Side-chain replacements in a minibinder against a PadR-like transcriptional regulator

The surface covered by this binder was mostly helical. It combined a glutamine-rich stretch and its neighbouring loops with an arginine-rich helix that also carried a phenylalanine. The target was a bacterial transcriptional regulator of the PadR-like family, and the binder was a helical miniprotein of 68 residues.

Target sequence: MSRTASPRARSTNPEVPRRNGQPRVLSRGDLRLLVLALIGEQPRHGYELMQLISNQFMQAYTPSAGTMYPLLASFEQAGWIEAEEVDGKRIFRITAAGEFELKVQRTQVRLAQRRAFDRAREITKASLPPPLAGALREFKRALVHHHGRWAEGEAEEVAALLTRASALLNGAAGSESQAFSTTQPD

Starting binder: MTDFELLQDFMSRSEDGRRFLEGLAQAGNDRDAFFDLYRALQKVMNEGGATGEEHRRMMRAFFMNTLD

Structure prediction before any mutation:
Amino acid sequence: MSRTASPRARSTNPEVPRRNGQPRVLSRGDLRLLVLALIGEQPRHGYELMQLISNQFMQAYTPSAGTMYPLLASFEQAGWIEAEEVDGKRIFRITAAGEFELKVQRTQVRLAQRRAFDRAREITKASLPPPLAGALREFKRALVHHHGRWAEGEAEEVAALLTRASALLNGAAGSESQAFSTTQPD
Amino acid sequence: MTDFELLQDFMSRSEDGRRFLEGLAQAGNDRDAFFDLYRALQKVMNEGGATGEEHRRMMRAFFMNTLD
Repeated sequence: MSRTASPRARSTNPEVPRRNGQPRVLSRGDLRLLVLALIGEQPRHGYELMQLISNQFMQAYTPSAGTMYPLLASFEQAGWIEAEEVDGKRIFRITAAGEFELKVQRTQVRLAQRRAFDRAREITKASLPPPLAGALREFKRALVHHHGRWAEGEAEEVAALLTRASALLNGAAGSESQAFSTTQPD
Repeated sequence: MTDFELLQDFMSRSEDGRRFLEGLAQAGNDRDAFFDLYRALQKVMNEGGATGEEHRRMMRAFFMNTLD
């Protein structure tokens, strides 16, 4: 069942019964479109679909079985997918009617994919340590406001600072044990 | 193997994947170009049978490469 998220309370675990309107990473309508499109690519198990969606969002969101299987049942009822039992597990494949439905909703599928892309990008940006994320944000802002008014030598000075920062990151990757352990050199 | 090395290796195995890598190398700070690359990445990973872990690692590499 599709439901528009609304902000009413603090964050909650999406796998539990909802006591608030915490915005979801992915709306129920978008989830429907993405799942149907995934089945349209190739036959898939229900648990595989949950994992593929989870991977799209870097494990920040995983649809529960209680969300996924009623969704799949609705697709079966509409005649868009059919299930086959293989080795004791159900595999879902798209039907001709489901392929036609994806074609009819092509624009909506693309929009759902675009929203998923934007959200996954946001999640990735949020994974940076806060001091680094903040510094990068401030640096980008400074570049925009600078508007290309580079004084003599200024670009070289900024580039030198960025090069030093890069060297720090590269050195940390090559010498991670130096600060905490001497048992694993290099 | 790093996430980025995995991305390069996996995508190099098919014509669509190699086209993706060329596009990724040439993409500027164009958000629409990154969306088109994202769709291509998903398609190639799914058609190429990427495992769940390979999928996660390549997605992480892609988004870290496109943070600009």

All structures and binding changes here came from a model's predictions, and none was measured. Each step was made on the best design so far, called the reference, and compared with it.

1. Leu67→Trp changed a loop residue near the binder's C-terminus that rested against target Lys125. Predicted binding strength seemed level with the reference, so leucine stayed. Tryptophan kept that contact and also reached target Leu128, but extra surface at this edge apparently added little.

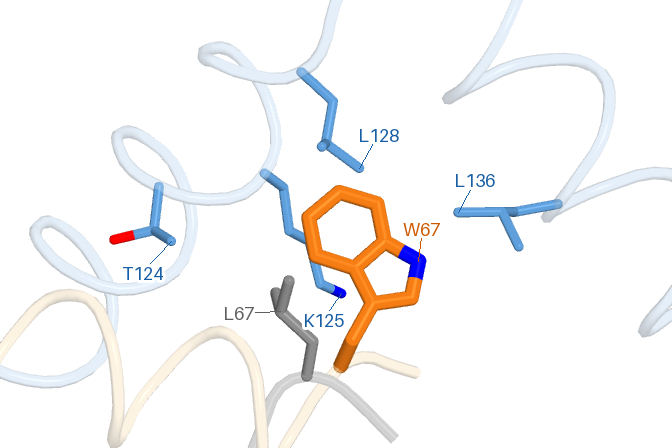
Leu67→Trp beside target Thr124, Lys125, Leu128 and Leu136, with the old side chain gray, the new one orange and target residues blue. Each close-up shows one of several predicted models, with close polar atoms joined by dashes; a bond that most other predictions lack is treated as absent in the text.

2. Arg56→Val replaced a residue in the binder's fourth helix that lay against target Gln59. Put simply, the binder was predicted to stick far more tightly, and this variant became the reference. Valine touched target Met58 as well as Gln59. A compact nonpolar side chain may have fitted this loop better than arginine, with its long reach and broad guanidinium group.

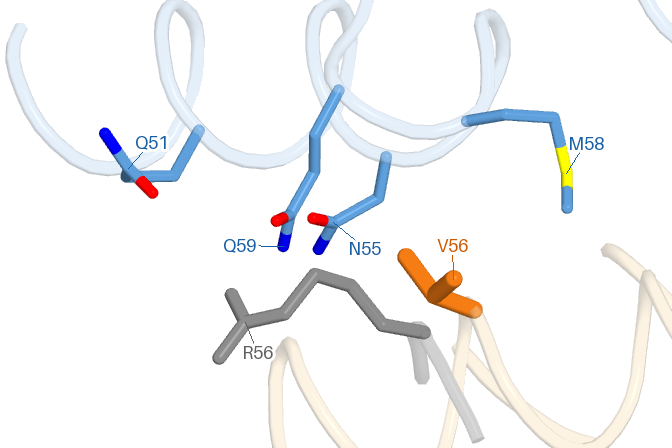
Arg56→Val with target Gln51, Asn55, Met58 and Gln59.

3. Val56→Met lengthened the side chain that now sat against target Met58 and Gln59. The model said this weakened the interface, and valine was retained. Methionine touched only Gln59, as arginine had. Hydrophobicity alone therefore seemed insufficient, and valine's shape probably mattered.

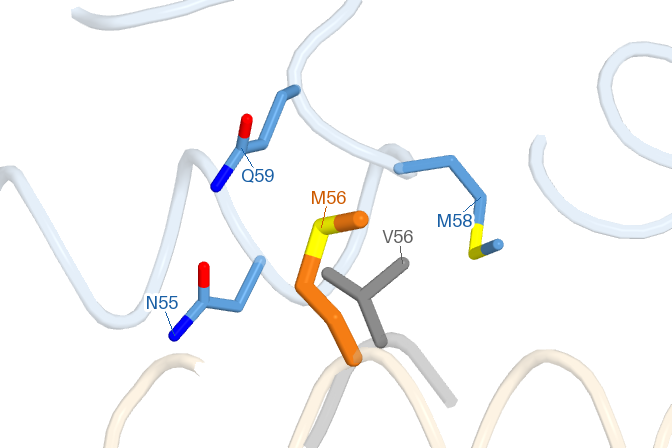
Val56→Met with target Asn55, Met58 and Gln59.

4. Arg60→Lys altered a fourth-helix residue that only grazed target Met58 and Thr124. On a quick pass, the prediction looked binding-neutral, and the reference stood. Lysine brushed the same residues, as might be expected when one long, positive side chain stands in for another.

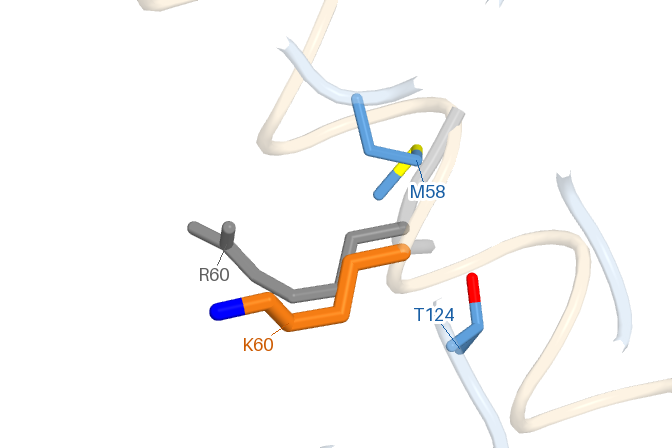
Arg60→Lys with target Met58 and Thr124.

5. Phe35→Leu removed a ring on the binder's third helix that nestled among target Arg110, Gln113, Arg114 and Phe117. Predicted affinity declined from the reference, so phenylalanine stayed. Leucine kept the same partners, and contacts even appeared elsewhere, including binder Phe62 against target Phe117. The broad aromatic face probably covered this patch more fully, a difference that a list of neighbours would miss.

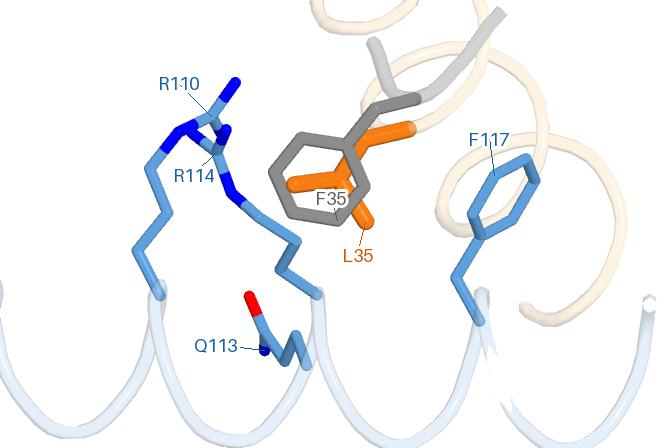
Phe35→Leu with target Arg110, Gln113, Arg114 and Phe117.

6. Arg39→Tyr took away a positive charge on the third helix that sat close to target Arg110. Computed binding strength came out lower than for the reference, and the replacement was dropped. Tyrosine leaned on target Gln113 and hydrogen-bonded to its backbone, while binder Arg31 no longer sat near target Arg114. These changes looked favorable, so the contacts did not explain the result.

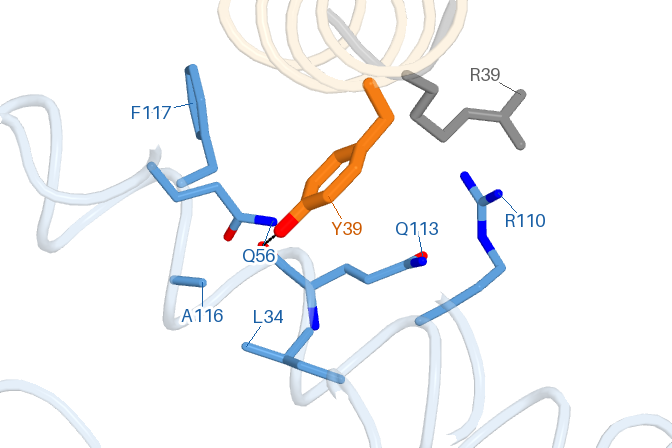
Arg39→Tyr with target Leu34, Gln56, Arg110, Gln113, Ala116 and Phe117.

7. Phe34→Leu shrank a third-helix residue that made only glancing contact with target Phe117. In short, the binder was expected to hold more tightly, and this became the reference. Leucine settled against Phe117. Binder Gln42, Val56 and Phe63 gained contacts with target Gln56, Asn55 and Met58 respectively, although binder Met64 left target Leu128. The smaller side chain may have let both helices seat better.

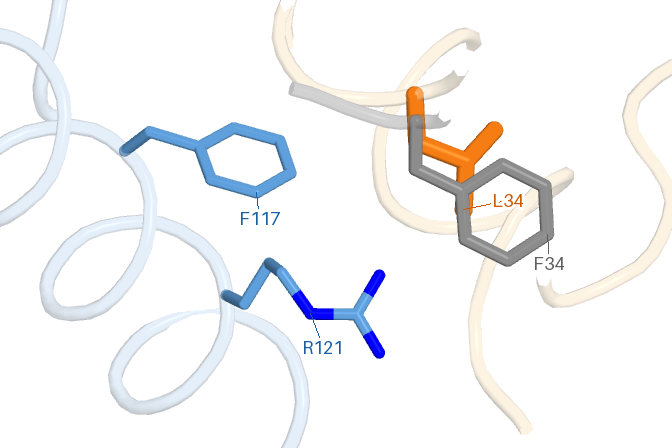
Phe34→Leu with target Phe117 and Arg121.

8. Arg60→Phe put a ring where arginine just brushed target Met58. At a glance, this seemed to hurt modelled binding, and arginine stayed. Phenylalanine pressed against target Met58 and Thr124, but binder Phe63 lost Met58, binder Leu67 lost Thr124, and binder Gln42 lost target Gln56. The ring probably won its contacts at its neighbours' expense.

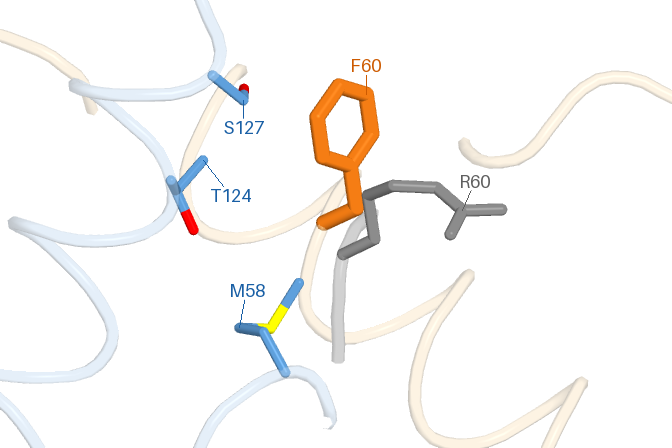
Arg60→Phe with target Met58, Thr124 and Ser127.

9. Phe62→Val cut back a fourth-helix residue that scarcely reached target Phe117. According to the model, the interface weakened greatly, and the reference held. Valine made no lasting target contact, and binder Leu34, Gln42 and Val56 came away from target Phe117, Gln56 and Asn55 respectively. Such scattered losses suggested that the ring braced the binder's helices, and valine's low helix propensity may have added to the cost.

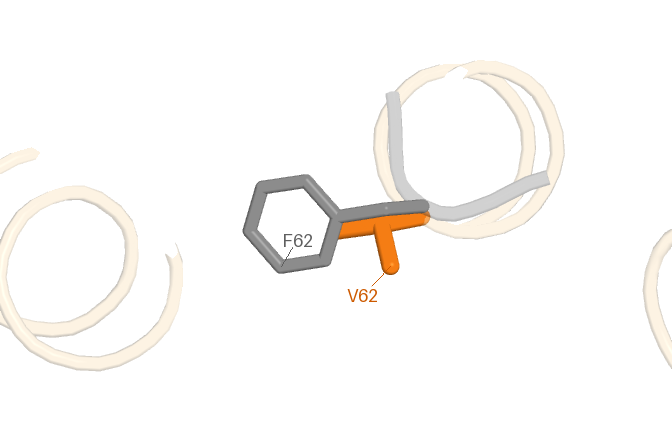
Phe62→Val, with the old binder laid onto the new pose and no target residue near enough to draw.

10. Leu34→Tyr enlarged the side chain resting on target Phe117. The affinity prediction showed a steep decline from the reference, so leucine remained. Tyrosine only skimmed Phe117, and the contacts gained elsewhere in step 7 disappeared. With both phenylalanine and tyrosine behind leucine, the space seemed poorly suited to a ring, and burying a hydroxyl could have made matters worse.

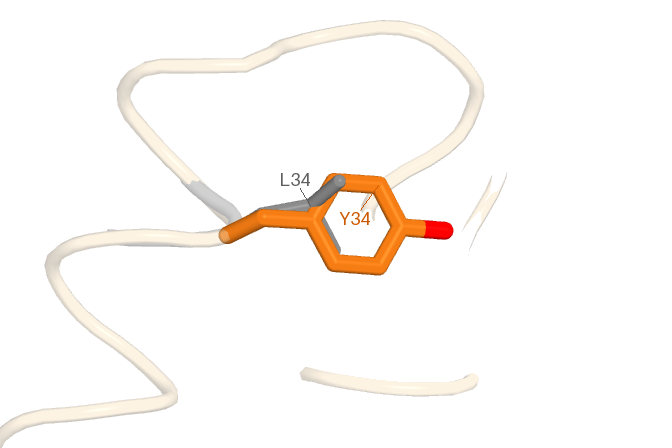
Leu34→Tyr, with the old binder overlaid on the new pose and no target residue within drawing range.

11. Asp36→Glu extended a third-helix acid that formed a salt bridge with target Arg110. Modelled binding strength was about level with the reference, and aspartate stayed. Glutamate preserved the bridge, while a few packing contacts shifted elsewhere. The flexible arginine could presumably accommodate either length.

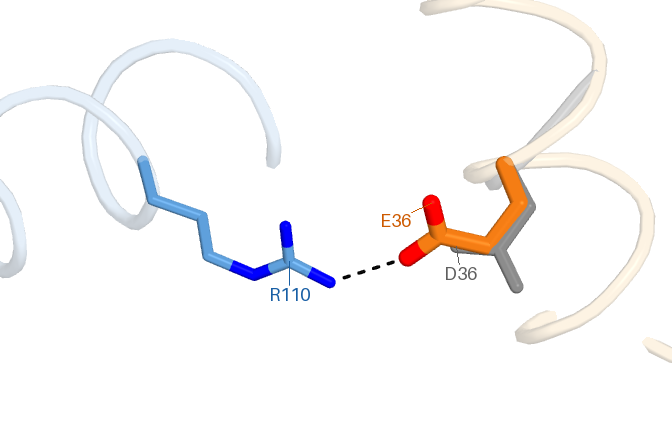
Asp36→Glu with target Arg110, the old binder laid onto the new pose.

12. Arg60→Lys was tried again, now in the Leu34 background, where arginine lightly touched target Met58. Simply put, the binder was predicted to stick much as before, and the reference was unchanged. Lysine lay more fully against Met58, and binder Phe62 engaged target Phe117. The two positive residues again appeared interchangeable here.

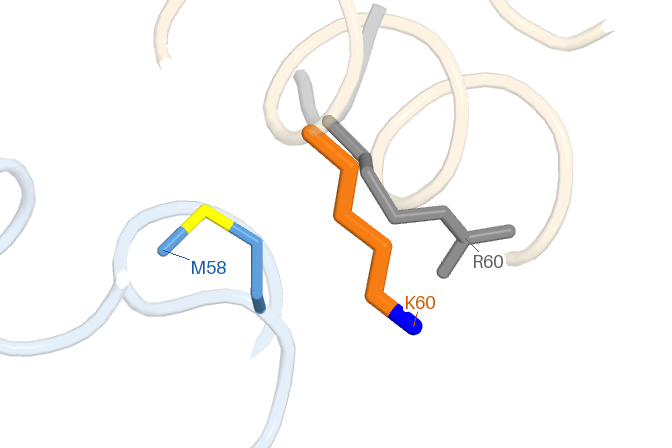
Arg60→Lys with target Met58.

13. Phe35→Ser put a small polar group in place of the ring lying among target Arg110, Gln113, Arg114 and Phe117. The quick reading was that it hurt predicted binding, and it was not kept. Serine retained only Phe117, and contacts rearranged elsewhere, with binder Asn46 losing its hydrogen bond to target Glu41. Together with step 5, this suggested that the patch needed a large, flat side chain.

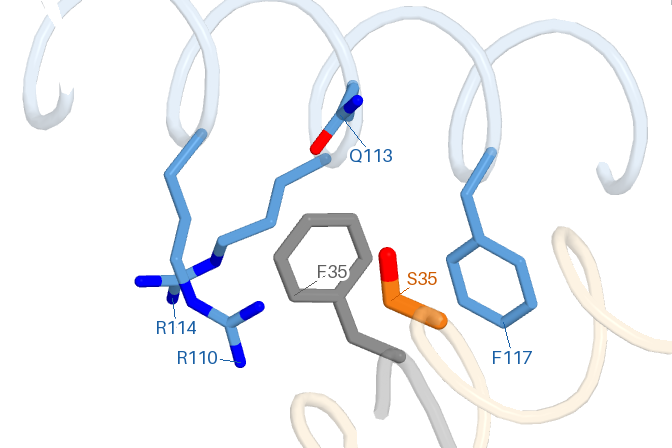
Phe35→Ser with target Arg110, Gln113, Arg114 and Phe117.

14. Arg39→Leu + Val56→Lys changed both contact helices. The arginine had hydrogen-bonded to target Gln113 while sitting near the like charge of Arg110, and the valine had touched target Asn55, Met58 and Gln59. The model said the pair strengthened the interface, and both went into the new reference. Leucine rested on Gln113, and lysine kept Asn55 and Gln59. New hydrogen bonds joined binder Gln42 to target Gln56, binder Asn46 to target Arg44, and the backbone of binder Gly52 to target Asn55. Relief of charge repulsion without tyrosine's bulk may have helped, but neither replacement was tested alone, so neither could take the credit.

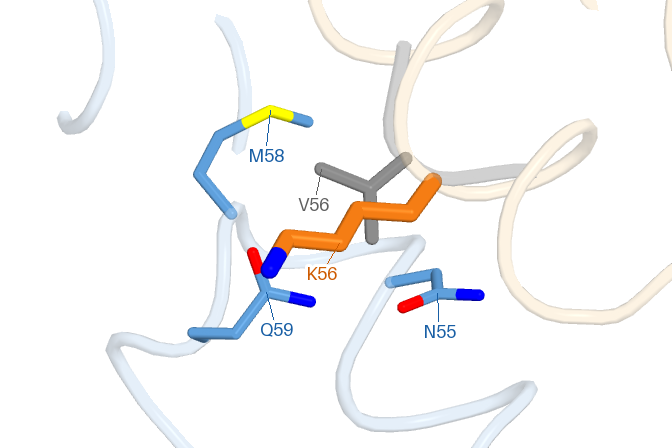
Val56→Lys with target Asn55, Met58 and Gln59.

15. Arg31→Trp + Asp68→Tyr exchanged charged residues for aromatics. The third-helix arginine had formed a salt bridge with target Asp118, despite lying near Arg114 and against Arg121, and the terminal aspartate had paired with target Arg121 and Lys125. Computed affinity fell far below the reference, and the pair was discarded. Tryptophan lay on target Phe117 and Arg121, tyrosine hardly reached target Lys140, and binder Leu34 lost Phe117. The missing salt bridges were a likely cause, though the blame could not be divided.

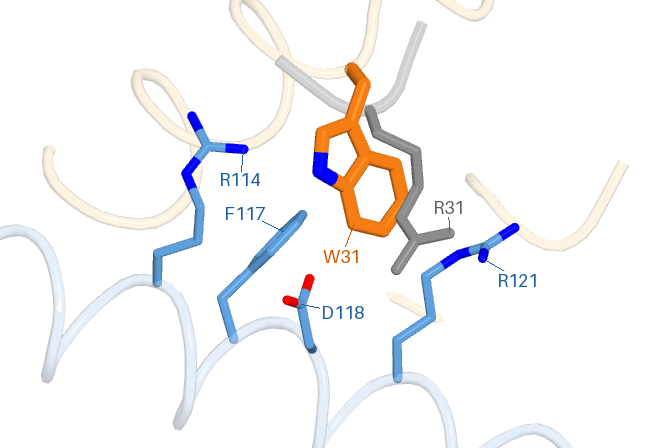
Arg31→Trp with target Arg114, Phe117, Asp118 and Arg121.

16. Asn46→Asp + Met64→Glu introduced acids where the third-helix asparagine had hydrogen-bonded to target Arg44 and the fourth-helix methionine had leaned on target Thr124. Predicted binding strength was lower than for the reference, so neither was kept. Aspartate formed a salt bridge with Arg44 but also sat near target Glu41, while glutamate only grazed Thr124. Binder His55 also lost its hydrogen bond to target Asn55. Repulsion, lost packing or both may have outweighed the new bridge.

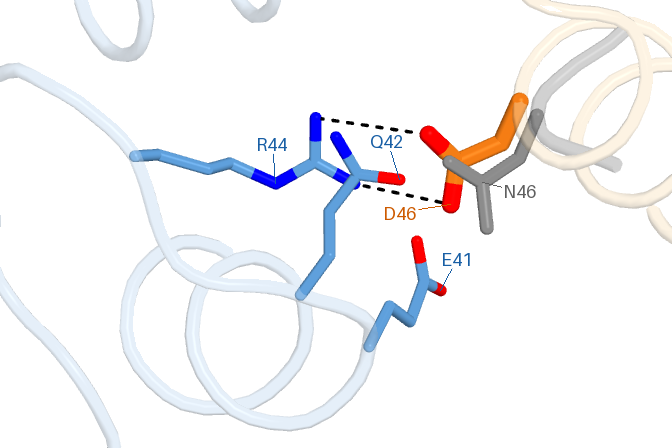
Asn46→Asp with target Glu41, Gln42 and Arg44.

17. Glu22→Arg + Leu34→Met changed a second-helix residue with no persistent target contact, along with the leucine against target Phe117. Put plainly, the binder was expected to stick far less tightly, and the reference stood. Arginine likewise found no stable partner on the target, methionine merely brushed Phe117, and binder Gln42 and Asn46 lost their hydrogen bonds to the target. A poorer fit at binder position 34 would agree with step 10, but the charge reversal could also have disturbed the binder.

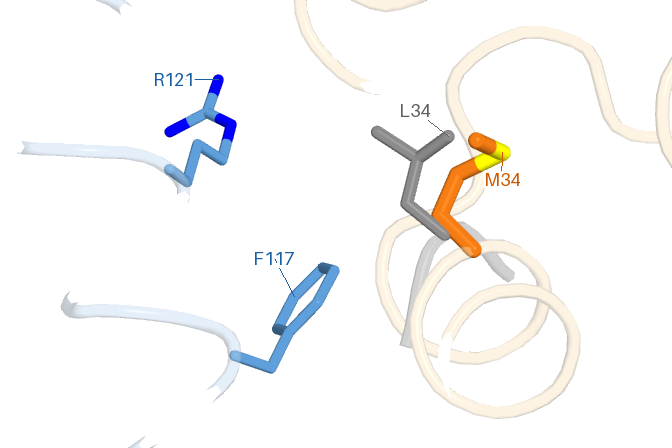
Leu34→Met with target Phe117 and Arg121.

The best design overall came from step 14 and differed from the start by Phe34→Leu + Arg39→Leu + Arg56→Lys. Its predicted binding was far better than that of the starting binder, and its interface was modelled with confidence.

Final binder: MTDFELLQDFMSRSEDGRRFLEGLAQAGNDRDALFDLYLALQKVMNEGGATGEEHKRMMRAFFMNTLD

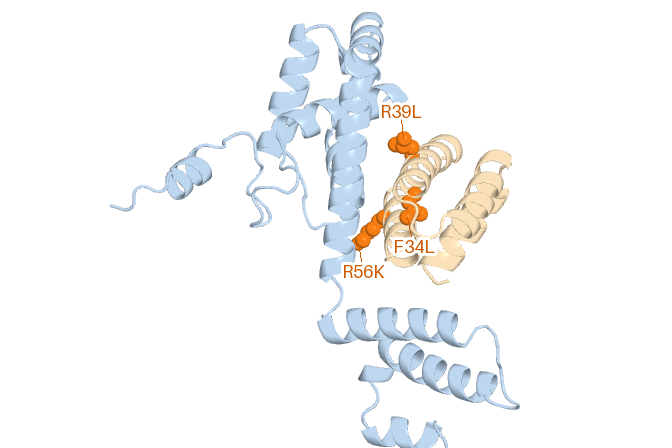
The final complex, with the target pale blue, the binder pale orange and the side chains that differ from the start as orange spheres.

The predictions favored a closely fitted nonpolar cluster around target Phe117, built from binder Leu34, Phe35, Tyr38, Phe62 and Phe63. Size preferences were specific: leucine did best at position 34, while phenylalanine beat the smaller residues tried at 35 and 62. Around that cluster, the best design kept salt bridges from binder Arg31 to target Asp118, binder Asp32 to target Arg114, and binder Asp68 to target Arg121 and Lys125. Neutral polar side chains at binder Gln42, Asn46 and His55 supplied hydrogen bonds to target Gln56, Arg44 and Asn55 respectively.

At binder position 56, the predictions preferred valine to arginine or methionine, and lysine was supported only together with Leu39. They tolerated either acid at 36, arginine or lysine at 60, and leucine or tryptophan at 67. They argued against aromatic rings at 34, 39 and 60, against trading the charges at 31 and 68 together for aromatics, and against placing acids at both 46 and 64.